How does a small helical protein grip a surface where greasy side chains sit among charges and exposed backbone? This site on a bacterial immunity 22 family protein mixes all three. A binder has to cover the nonpolar parts without stripping water from polar groups that it cannot pair with.

The target sequence: MYNSNFYHLWLGHYKSIDEYDRYVGINQANTSNFAQDLGIPNEYPKWNMNGKIASLQPNISYALPLEEIFKGSPVRKQDYDIIKKICRDINLYDPNSYIWYFNERLTFQVGTSFDKYKYIGYFEADNDFLEARIILYPQSFTRI

The starting design, a 71-residue minibinder: MKEEIKRFIRILEAQSAFLKEKIKELEEKKPQTDPKNKAVYEVIENEIDNFEHQKARVNRQIPRLEEELEQ

Predicted starting complex, target first:
């Protein structure tokens, strides 16, 4: 599987950690329901895919802004406005969770549902994120 | 049924051990990163935090399944 500077983005809203865990966590087939739905059950877990659920608000009475959710992710600040517009266009309100995936071979239609996730698009990754990935996963770019 | 649950526990235990080692590897790379490069450092910390949450998730499932075996 070839990796690029572009990633796929999903956003979703989960009401509980248990709901989230059931879909993205490792299952009895040693993969995840998400990876099975993508048709890549043997690719999970991988350095080129990850996700997050924002803390379910034990001490905050309102949804976190996307900017807070996206800290440390590949999402570029210049893409925030278009991502918010896409969310409005597909009726995705108050997302609290994301998945990103660096894959250049798969394609998806914006708004396609994957459990509580909807596909948002294919975007160029933030440069600081890419630099960090090279530092963290040098074996993915060299043989040793 | 009980054999399937035992197999799933073994998968979860292997995943927990993998995540523990991965976190250790990533923590070792943090000191090699210039802390004045705050944007890169934040990405590294977020990656480690994501693996810690994944490990916690796996570790919550194991005792639930072990209790099922005793039923």
């Amino acid at each position: 599987m070839y990796n690029s500077n572009f990633y796929h983005l999903w956003l979703g809203h989960y009401k509980s950690i248990d709901e989230y865990d059931r879909y993205v966590g490792i299952n009895q087939a040693n993969t995840s329901n998400f990876a099975q739905d993508l048709g890549i059950p043997n690719e999970y877990p991988k350095w080129n895919m990850n996700g997050k659920i924002a803390s379910l608000q034990p001490n905050i009475s309102y949804a976190l802004p996307l900017e807070e959710i996206f800290k440390g992710s590949p999402v570029r600040k210049q893409d925030y406005d278009i991502i918010k517009k896409i969310c409005r266009d597909i009726n995705l309100y108050d997302p609290n969770s994301y998945i990103w995936y660096f894959n250049e071979r798969l394609t998806f239609q914006v708004g396609t549902s994957f459990d509580k996730y909807k596909y948002i698009g294919y975007f160029e990754a933030d440069n600081d994120f890419l630099e960090a990935r090279i530092i963290l996963y040098p074996q993915s770019f060299t043989r040793i | 049924m009980k054999e399937e649950i035992k197999r799933f526990i073994r998968i979860l235990e292997a995943q927990s051990a993998f995540l523990k080692e991965k976190i250790k590897e990533l923590e070792e790379k943090k000191p090699q990163t210039d802390p004045k490069n705050k944007a890169v450092y934040e990405v590294i910390e977020n990656e480690i935090d994501n693996f810690e949450h994944q490990k916690a998730r796996v570790n919550r499932q194991i005792p639930r399944l072990e209790e099922e075996l005793e039923q």

All structures and changes in binding described here were computed predictions, and none was checked by experiment. Each round made substitutions in the working design, meaning the best binder so far, and was compared with it.

## Round 1: Methionine on helix 1

F8M ranked worse and was dropped. The binder's Phe8 had rested against the target's Ile26, Asn27 and Gln28 loop, and methionine kept only Asn27 and Gln28. A flexible chain may fit this loop less snugly than a ring, though distant contacts changed too.

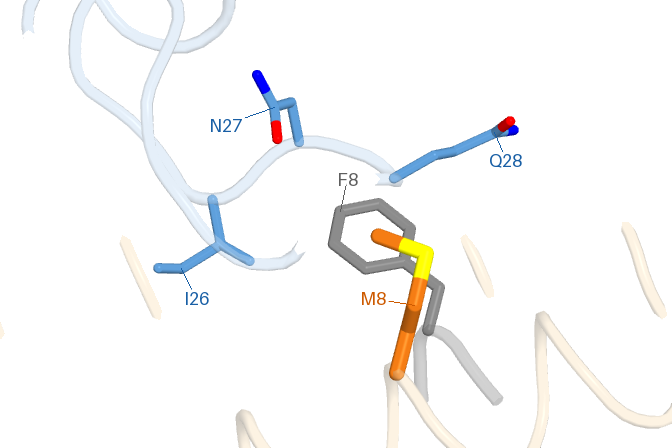
F8M beside target Ile26, Asn27 and Gln28, with the old side chain gray, the new one orange and target residues blue. The close-ups each come from a single predicted structure, whose polar contacts are dashed; some don't hold up in repeat predictions, and the text doesn't count them.

## Round 2: Along helix 2

V43P+I44Q+R60K ranked far worse, and the variant could not be placed reliably on the target. Binder Val43 had covered target Gly72, Phe129 and Ala132, Ile44 had met target Leu136, and Arg60 had paired with target Asp21. Proline can break a helix and glutamine makes a nonpolar contact polar, so both are plausible culprits.

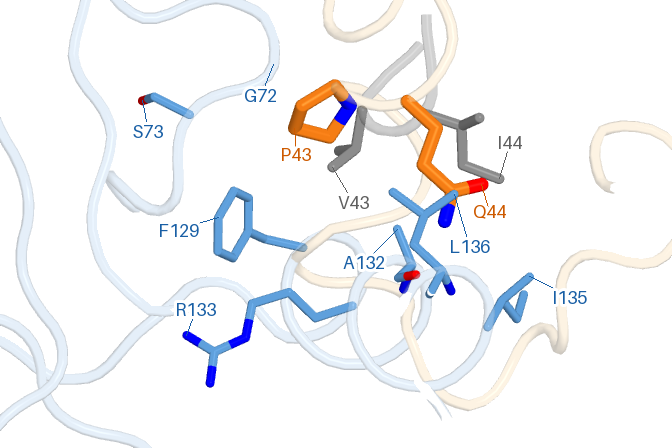
V43P+I44Q laid onto the earlier pose, near target Gly72, Phe129, Ala132 and Leu136.

## Round 3: Leucine at position 50

N50L left the ranking about where it was. On helix 2, leucine kept the contact with the target's own Asn50 and spread onto its Gly51 and Lys52. Extra nonpolar contact with this polar strand apparently offered little, so the starting design stayed.

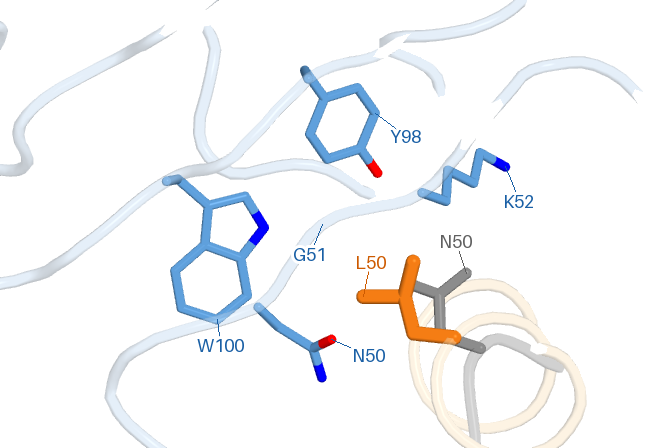
N50L beside target Asn50, Gly51 and Lys52.

## Round 4: Leucine at position 39

With A39L, the design ranked worse. Both side chains touched target Asp128, but the binder's neighboring Val40 lost its contacts with target Asp128 and Glu131, and binder Asn46 lost its hydrogen bond to target Lys52. The added bulk may have nudged helix 2 out of place.

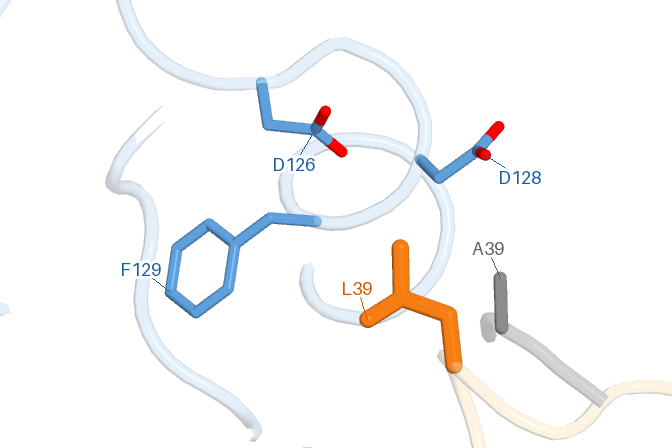
A39L near target Asp126, Asp128 and Phe129.

## Round 5: A hydroxyl and shorter polar side chains

F8Y+N46S+E47D ranked about the same and was not kept. Binder Tyr8 added a hydrogen bond to the target's Ile26 backbone, and Asp47 bonded to target Asn50 and Tyr137. Meanwhile, binder Ser46 gave up asparagine's bonds to target Lys52 and Gly72. Gains and losses may have cancelled.

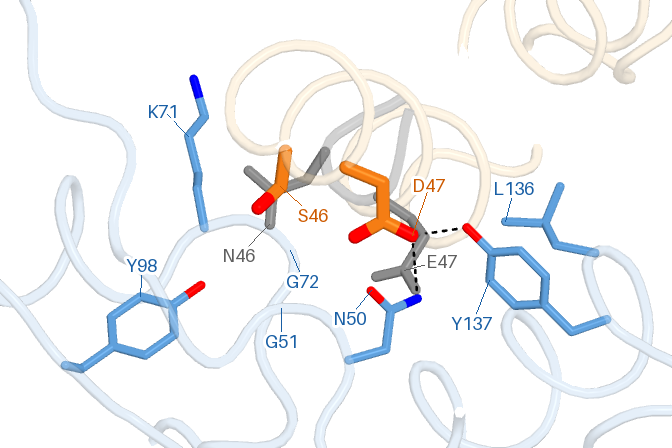
N46S+E47D among target Asn50, Gly72, Tyr98 and Tyr137.

## Round 6: Reshaping both helices

I11L+A39S+F51L ranked worse. Binder Ile11 had touched target Ile26 and Asn30, whereas leucine reached only Asn30. Binder Ser39 gained a hydrogen bond to target Asp128, and position 51 went from marginal contact to none that lasted. Poorer loop packing could explain the decline, but no substitution was tested alone.

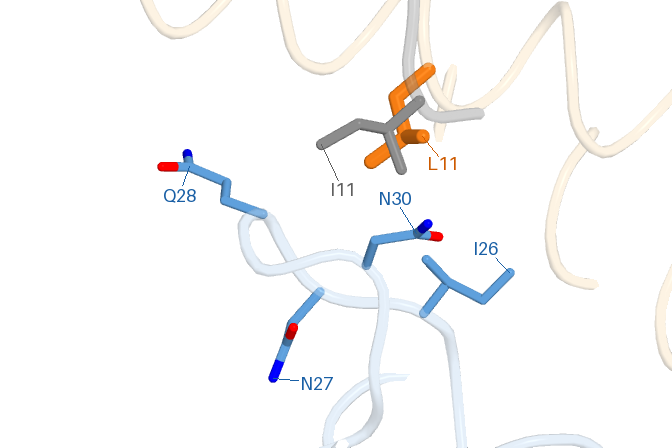
I11L beside the target loop containing Ile26 and Asn30.

## Round 7: Valine and aromatic rings

The K29V+Q54F+R64Y variant ranked worse. Binder Val29 lay against target Ile135 and Leu136, but neither new ring found a firm seat. Binder Gln54's hydrogen bond to target Asn50 and Arg64's salt bridge to target Asp18 were gone, suggesting that polar pairings had been traded for too little.

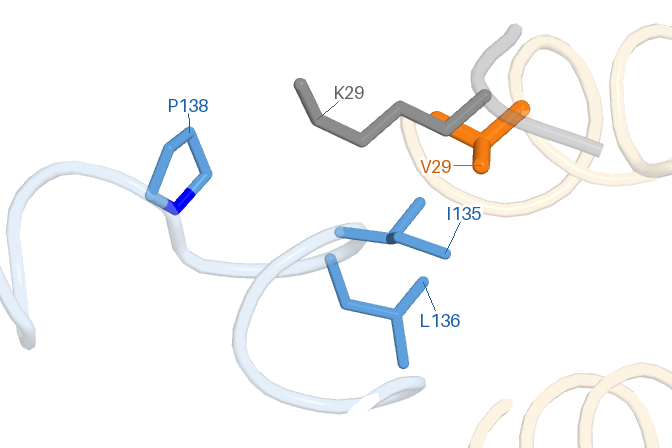
K29V near target Ile135, Leu136 and Pro138.

## Round 8: Polar side chains on helix 1

F8S+I11Q+N37E ranked worse, and the binder shifted on the target. Its Phe8 and Ile11 had covered the target loop from Ile26 to Asn30, while their replacements reached only Gln28, serine just faintly. Glu37, in the binder's loop, found no lasting partner. New hydrogen bonds from binder Gln15 apparently could not make up for the lost packing.

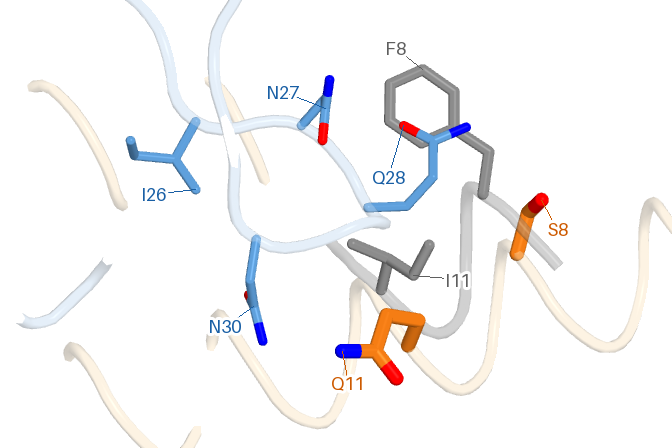
F8S+I11Q with target Ile26, Asn27, Gln28 and Asn30.

## Round 9: Phenylalanine at position 15

Q15F+K29I+E42D made no clear difference to the ranking. Binder Phe15 extended beyond target Ile26 to Tyr44 and Pro45, while binder Ile29 and Asp42 kept the contacts with target Leu136 and Lys71, respectively. Polar contacts along helix 2 rearranged, perhaps offsetting the ring's wider reach.

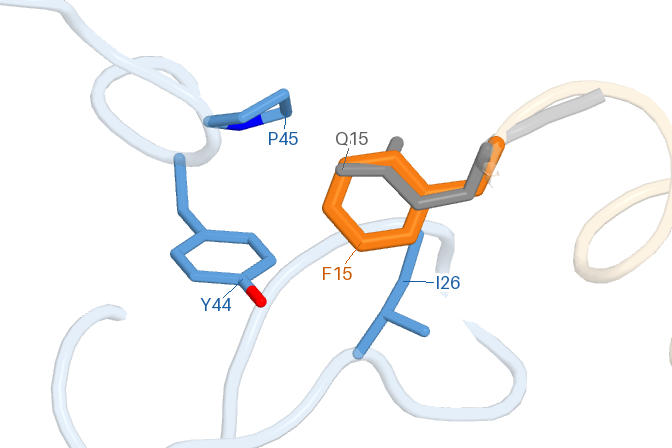
Q15F beside target Ile26, Tyr44 and Pro45.

## Round 10: Exchanging polar and nonpolar

L12F+L26Q+N46M ranked far worse. Binder Phe12 met target Ile26, and binder Gln26 exchanged packing against target Leu136 for a hydrogen bond to Tyr137. Binder Met46 reached target Trp100 but lost asparagine's hydrogen bonds. The whole binder moved and its Ile11 left the target loop, so the new contacts may have been incompatible with the old fit.

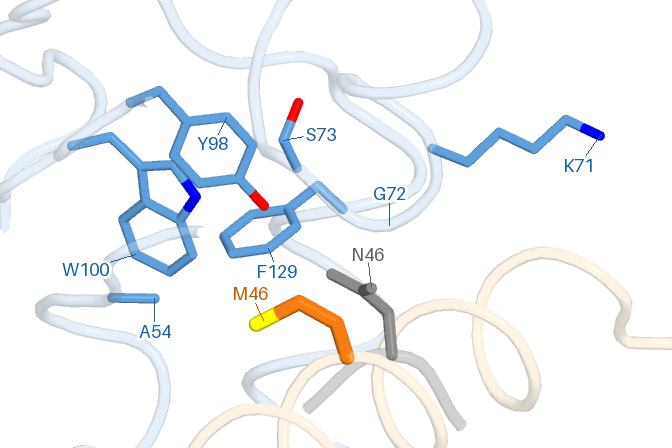
N46M among target Gly72, Tyr98, Trp100 and Phe129.

## Round 11: Leucines and a phenylalanine

The ranking held roughly level with F8L+L26F+E47L. Binder Leu8 settled against target Gln28 and Asn30, and binder Phe26 covered target Leu136 and Tyr137. Binder Leu47 touched target Trp100 in place of glutamate's hydrogen bond to Tyr137. New packing may have compensated for that bond.

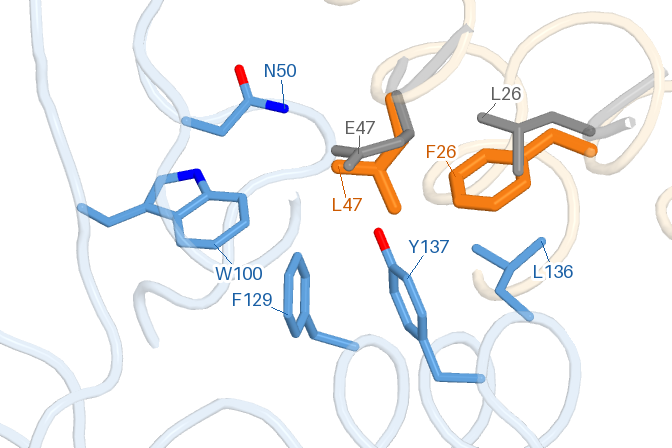
L26F+E47L near target Trp100, Leu136 and Tyr137.

## Round 12: Tyrosines on helix 1

F8Y+Q15Y+K29I ranked on a par with the working design, still the original sequence. Binder Tyr8 hydrogen-bonded to the target's Ile26 backbone and Tyr15 to target Tyr44, while Ile29 stayed on target Leu136. Helix 2 lost bonds to target Gly72 and Asn50, which may have balanced the additions.

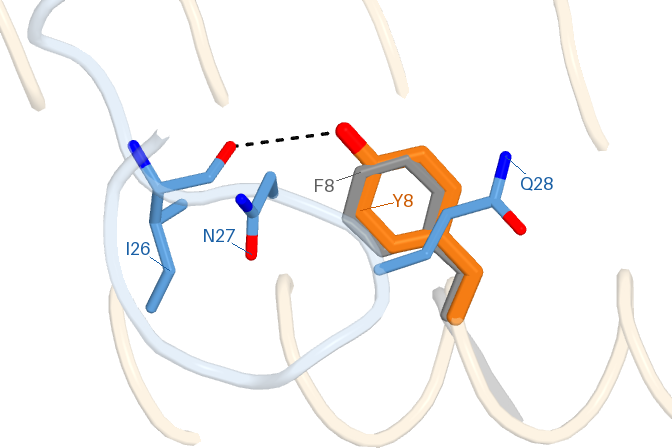
F8Y beside target Ile26, Asn27 and Gln28.

## Round 13: Glycine at position 29

K29G ranked about the same. Removing the lysine side chain cost the contact with target Leu136, while binder Pro31 came against target Ile135. The lysine appeared to contribute little, but it remained in the working design.

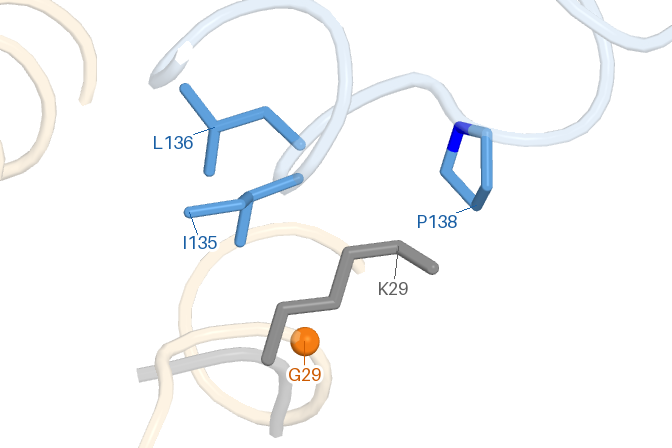
K29G near target Ile135, Leu136 and Pro138.

## Round 14: Phenylalanine at position 57

R57F ranked better and became the working design. On helix 2, arginine had lain against target Asp21 and Gly25 and formed a salt bridge with Asp21. Phenylalanine kept the packing, and binder His53 now hydrogen-bonded to that aspartate, although binder Arg64 lost its bridge to target Asp18.

Glycine leaves the backbone exposed, offering a surface that suits a flat ring. The likely benefit was better cover for this patch while target Asp21 still had polar partners.

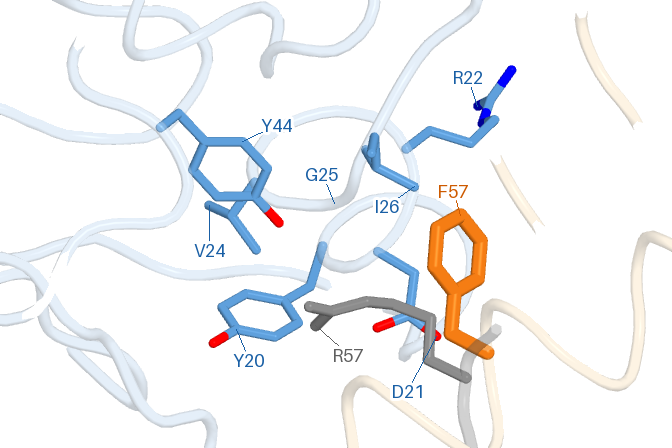
R57F among target Tyr20, Asp21, Val24 and Gly25.

## Round 15: Tyrosine alone at position 8

On its own, F8Y left the ranking essentially unchanged and was not adopted. The ring stayed against target Asn27 and Gln28 and added a hydrogen bond to the Ile26 backbone. That bond may only have repaid the cost of taking the hydroxyl out of water.

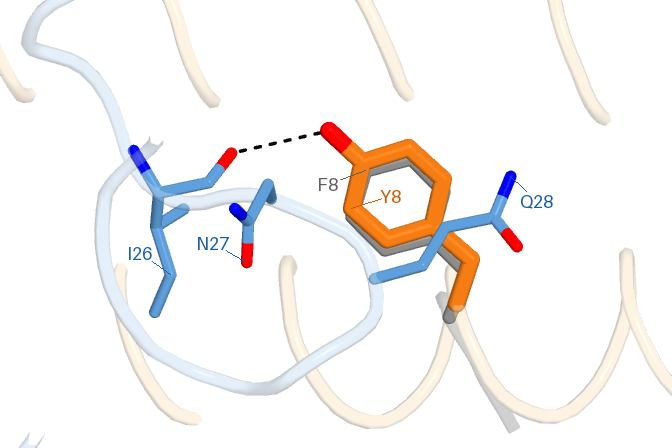
F8Y against the target loop of Ile26, Asn27 and Gln28.

## Round 16: Hydroxyls in the middle of helix 2

N46S+N50S+F51Y ranked better and was carried forward. Binder Ser46 still touched target Gly72 but gave up hydrogen bonds to Lys52 and Tyr98. Binder Ser50 kept the bond to the target's Gly51 backbone and added one to target Asn50. Binder Tyr51 made no persistent contact.

Nearby, binder Asp49 formed a salt bridge with target Lys52, Val43 reached target Leu136, and His53 met target Tyr20. Smaller side chains may have let the helix settle more comfortably, but the credit belongs to the set, since none was tested alone.

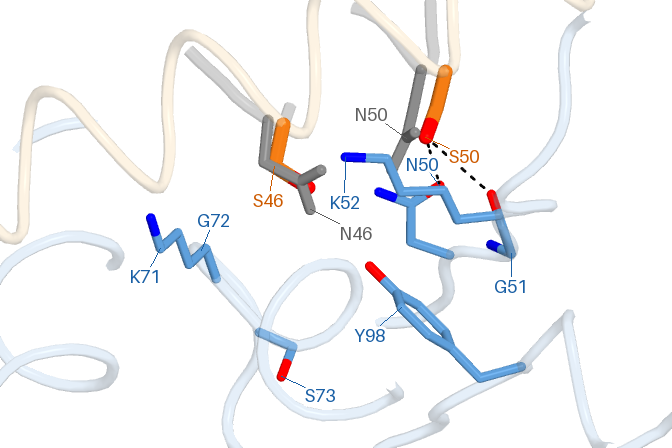
N46S+N50S near target Asn50, Gly51, Lys52 and Gly72.

## Round 17: Moving charges on helix 1

R7A+Q15H+E25R ranked level with the working design and was set aside. Binder Ala7 lost arginine's hydrogen bond to the target's Gln28 backbone, His15 touched target Ile26 as glutamine had, and position 25 stayed clear of the interface. The lost bond seemed dispensable in this combination.

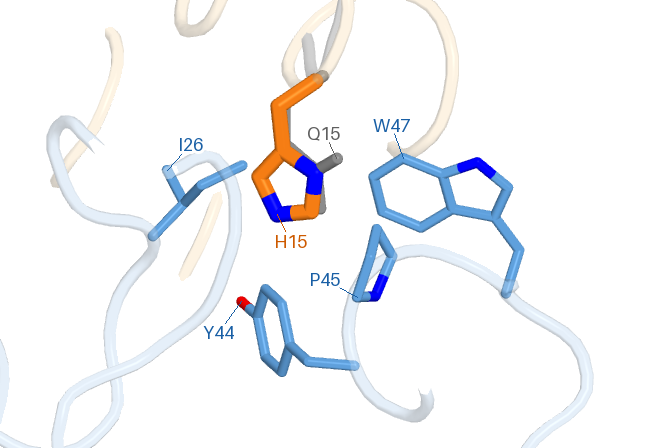
Q15H near target Ile26, Tyr44, Pro45 and Trp47.

## Round 18: An amide and hydroxyls

F8Y+E47N+Y51T ranked worse. Binder Asn47 kept glutamate's hydrogen bond to target Tyr137 but lost its salt bridge to Arg133, and the bridge from binder Asp49 to target Lys52 also disappeared. F8Y had been neutral alone, and neither residue at binder position 51 held a target contact. The missing charge is therefore the leading suspect, though threonine could also have destabilized the helix.

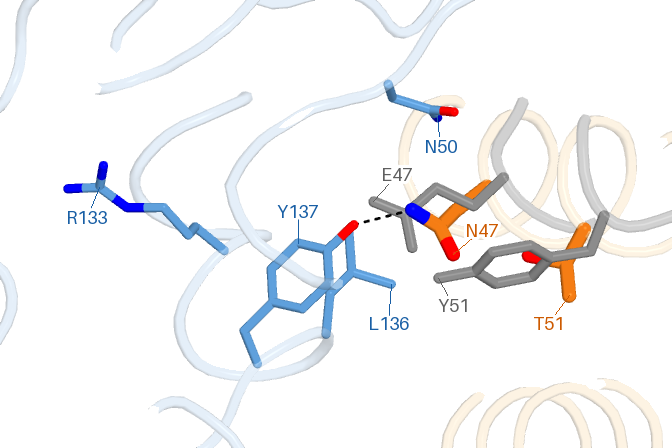
E47N+Y51T near target Asn50, Arg133, Leu136 and Tyr137.

## The resulting design

The best design came from round 16 and carried N46S+N50S+F51Y+R57F. It ranked far better than the start, and its interface was predicted with confidence.

Its sequence: MKEEIKRFIRILEAQSAFLKEKIKELEEKKPQTDPKNKAVYEVIESEIDSYEHQKAFVNRQIPRLEEELEQ

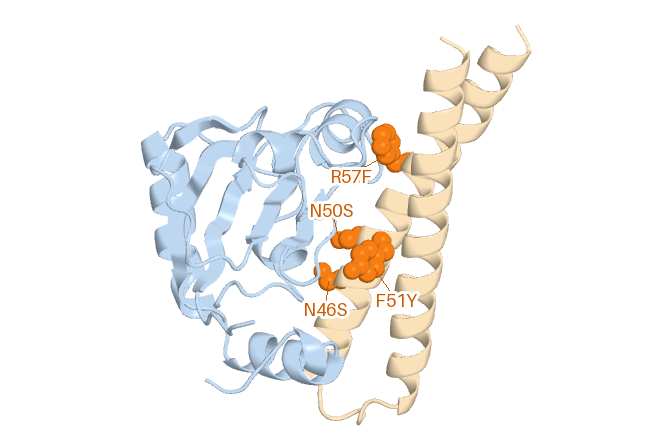
The final complex, with the target pale blue, the binder pale orange and side chains that differ from the start as orange spheres.

## What this target wants

The predictions favored nonpolar packing from both helices. On helix 2, binder Val40, Val43 and Ile44 covered the target patch around Phe129, Ala132 and Leu136, and binder Phe57 outranked arginine over target Asp21 and Gly25. On helix 1, an aromatic ring at position 8 and isoleucine at 11 suited the target's Ile26 to Asn30 loop, although leucine at 8 was tolerated in one combination.

Between these patches, the favored design used small polar side chains at binder positions 46 and 50. It also gave the target's charges partners: binder Glu47 for target Arg133, Asp49 for target Lys52, and His53 and Arg60 for target Asp21. Binder positions 15 and 29 accepted varied chemistry without improvement.

The predictions disfavored methionine at binder position 8 and leucine at 39, along with combinations that made 8 and 11 polar, put proline and glutamine at 43 and 44, or included methionine at 46 with glutamine at 26. An added hydrogen bond or a wider contact was often not enough to improve predicted binding, so each is best weighed against what the rest of the interface gives up.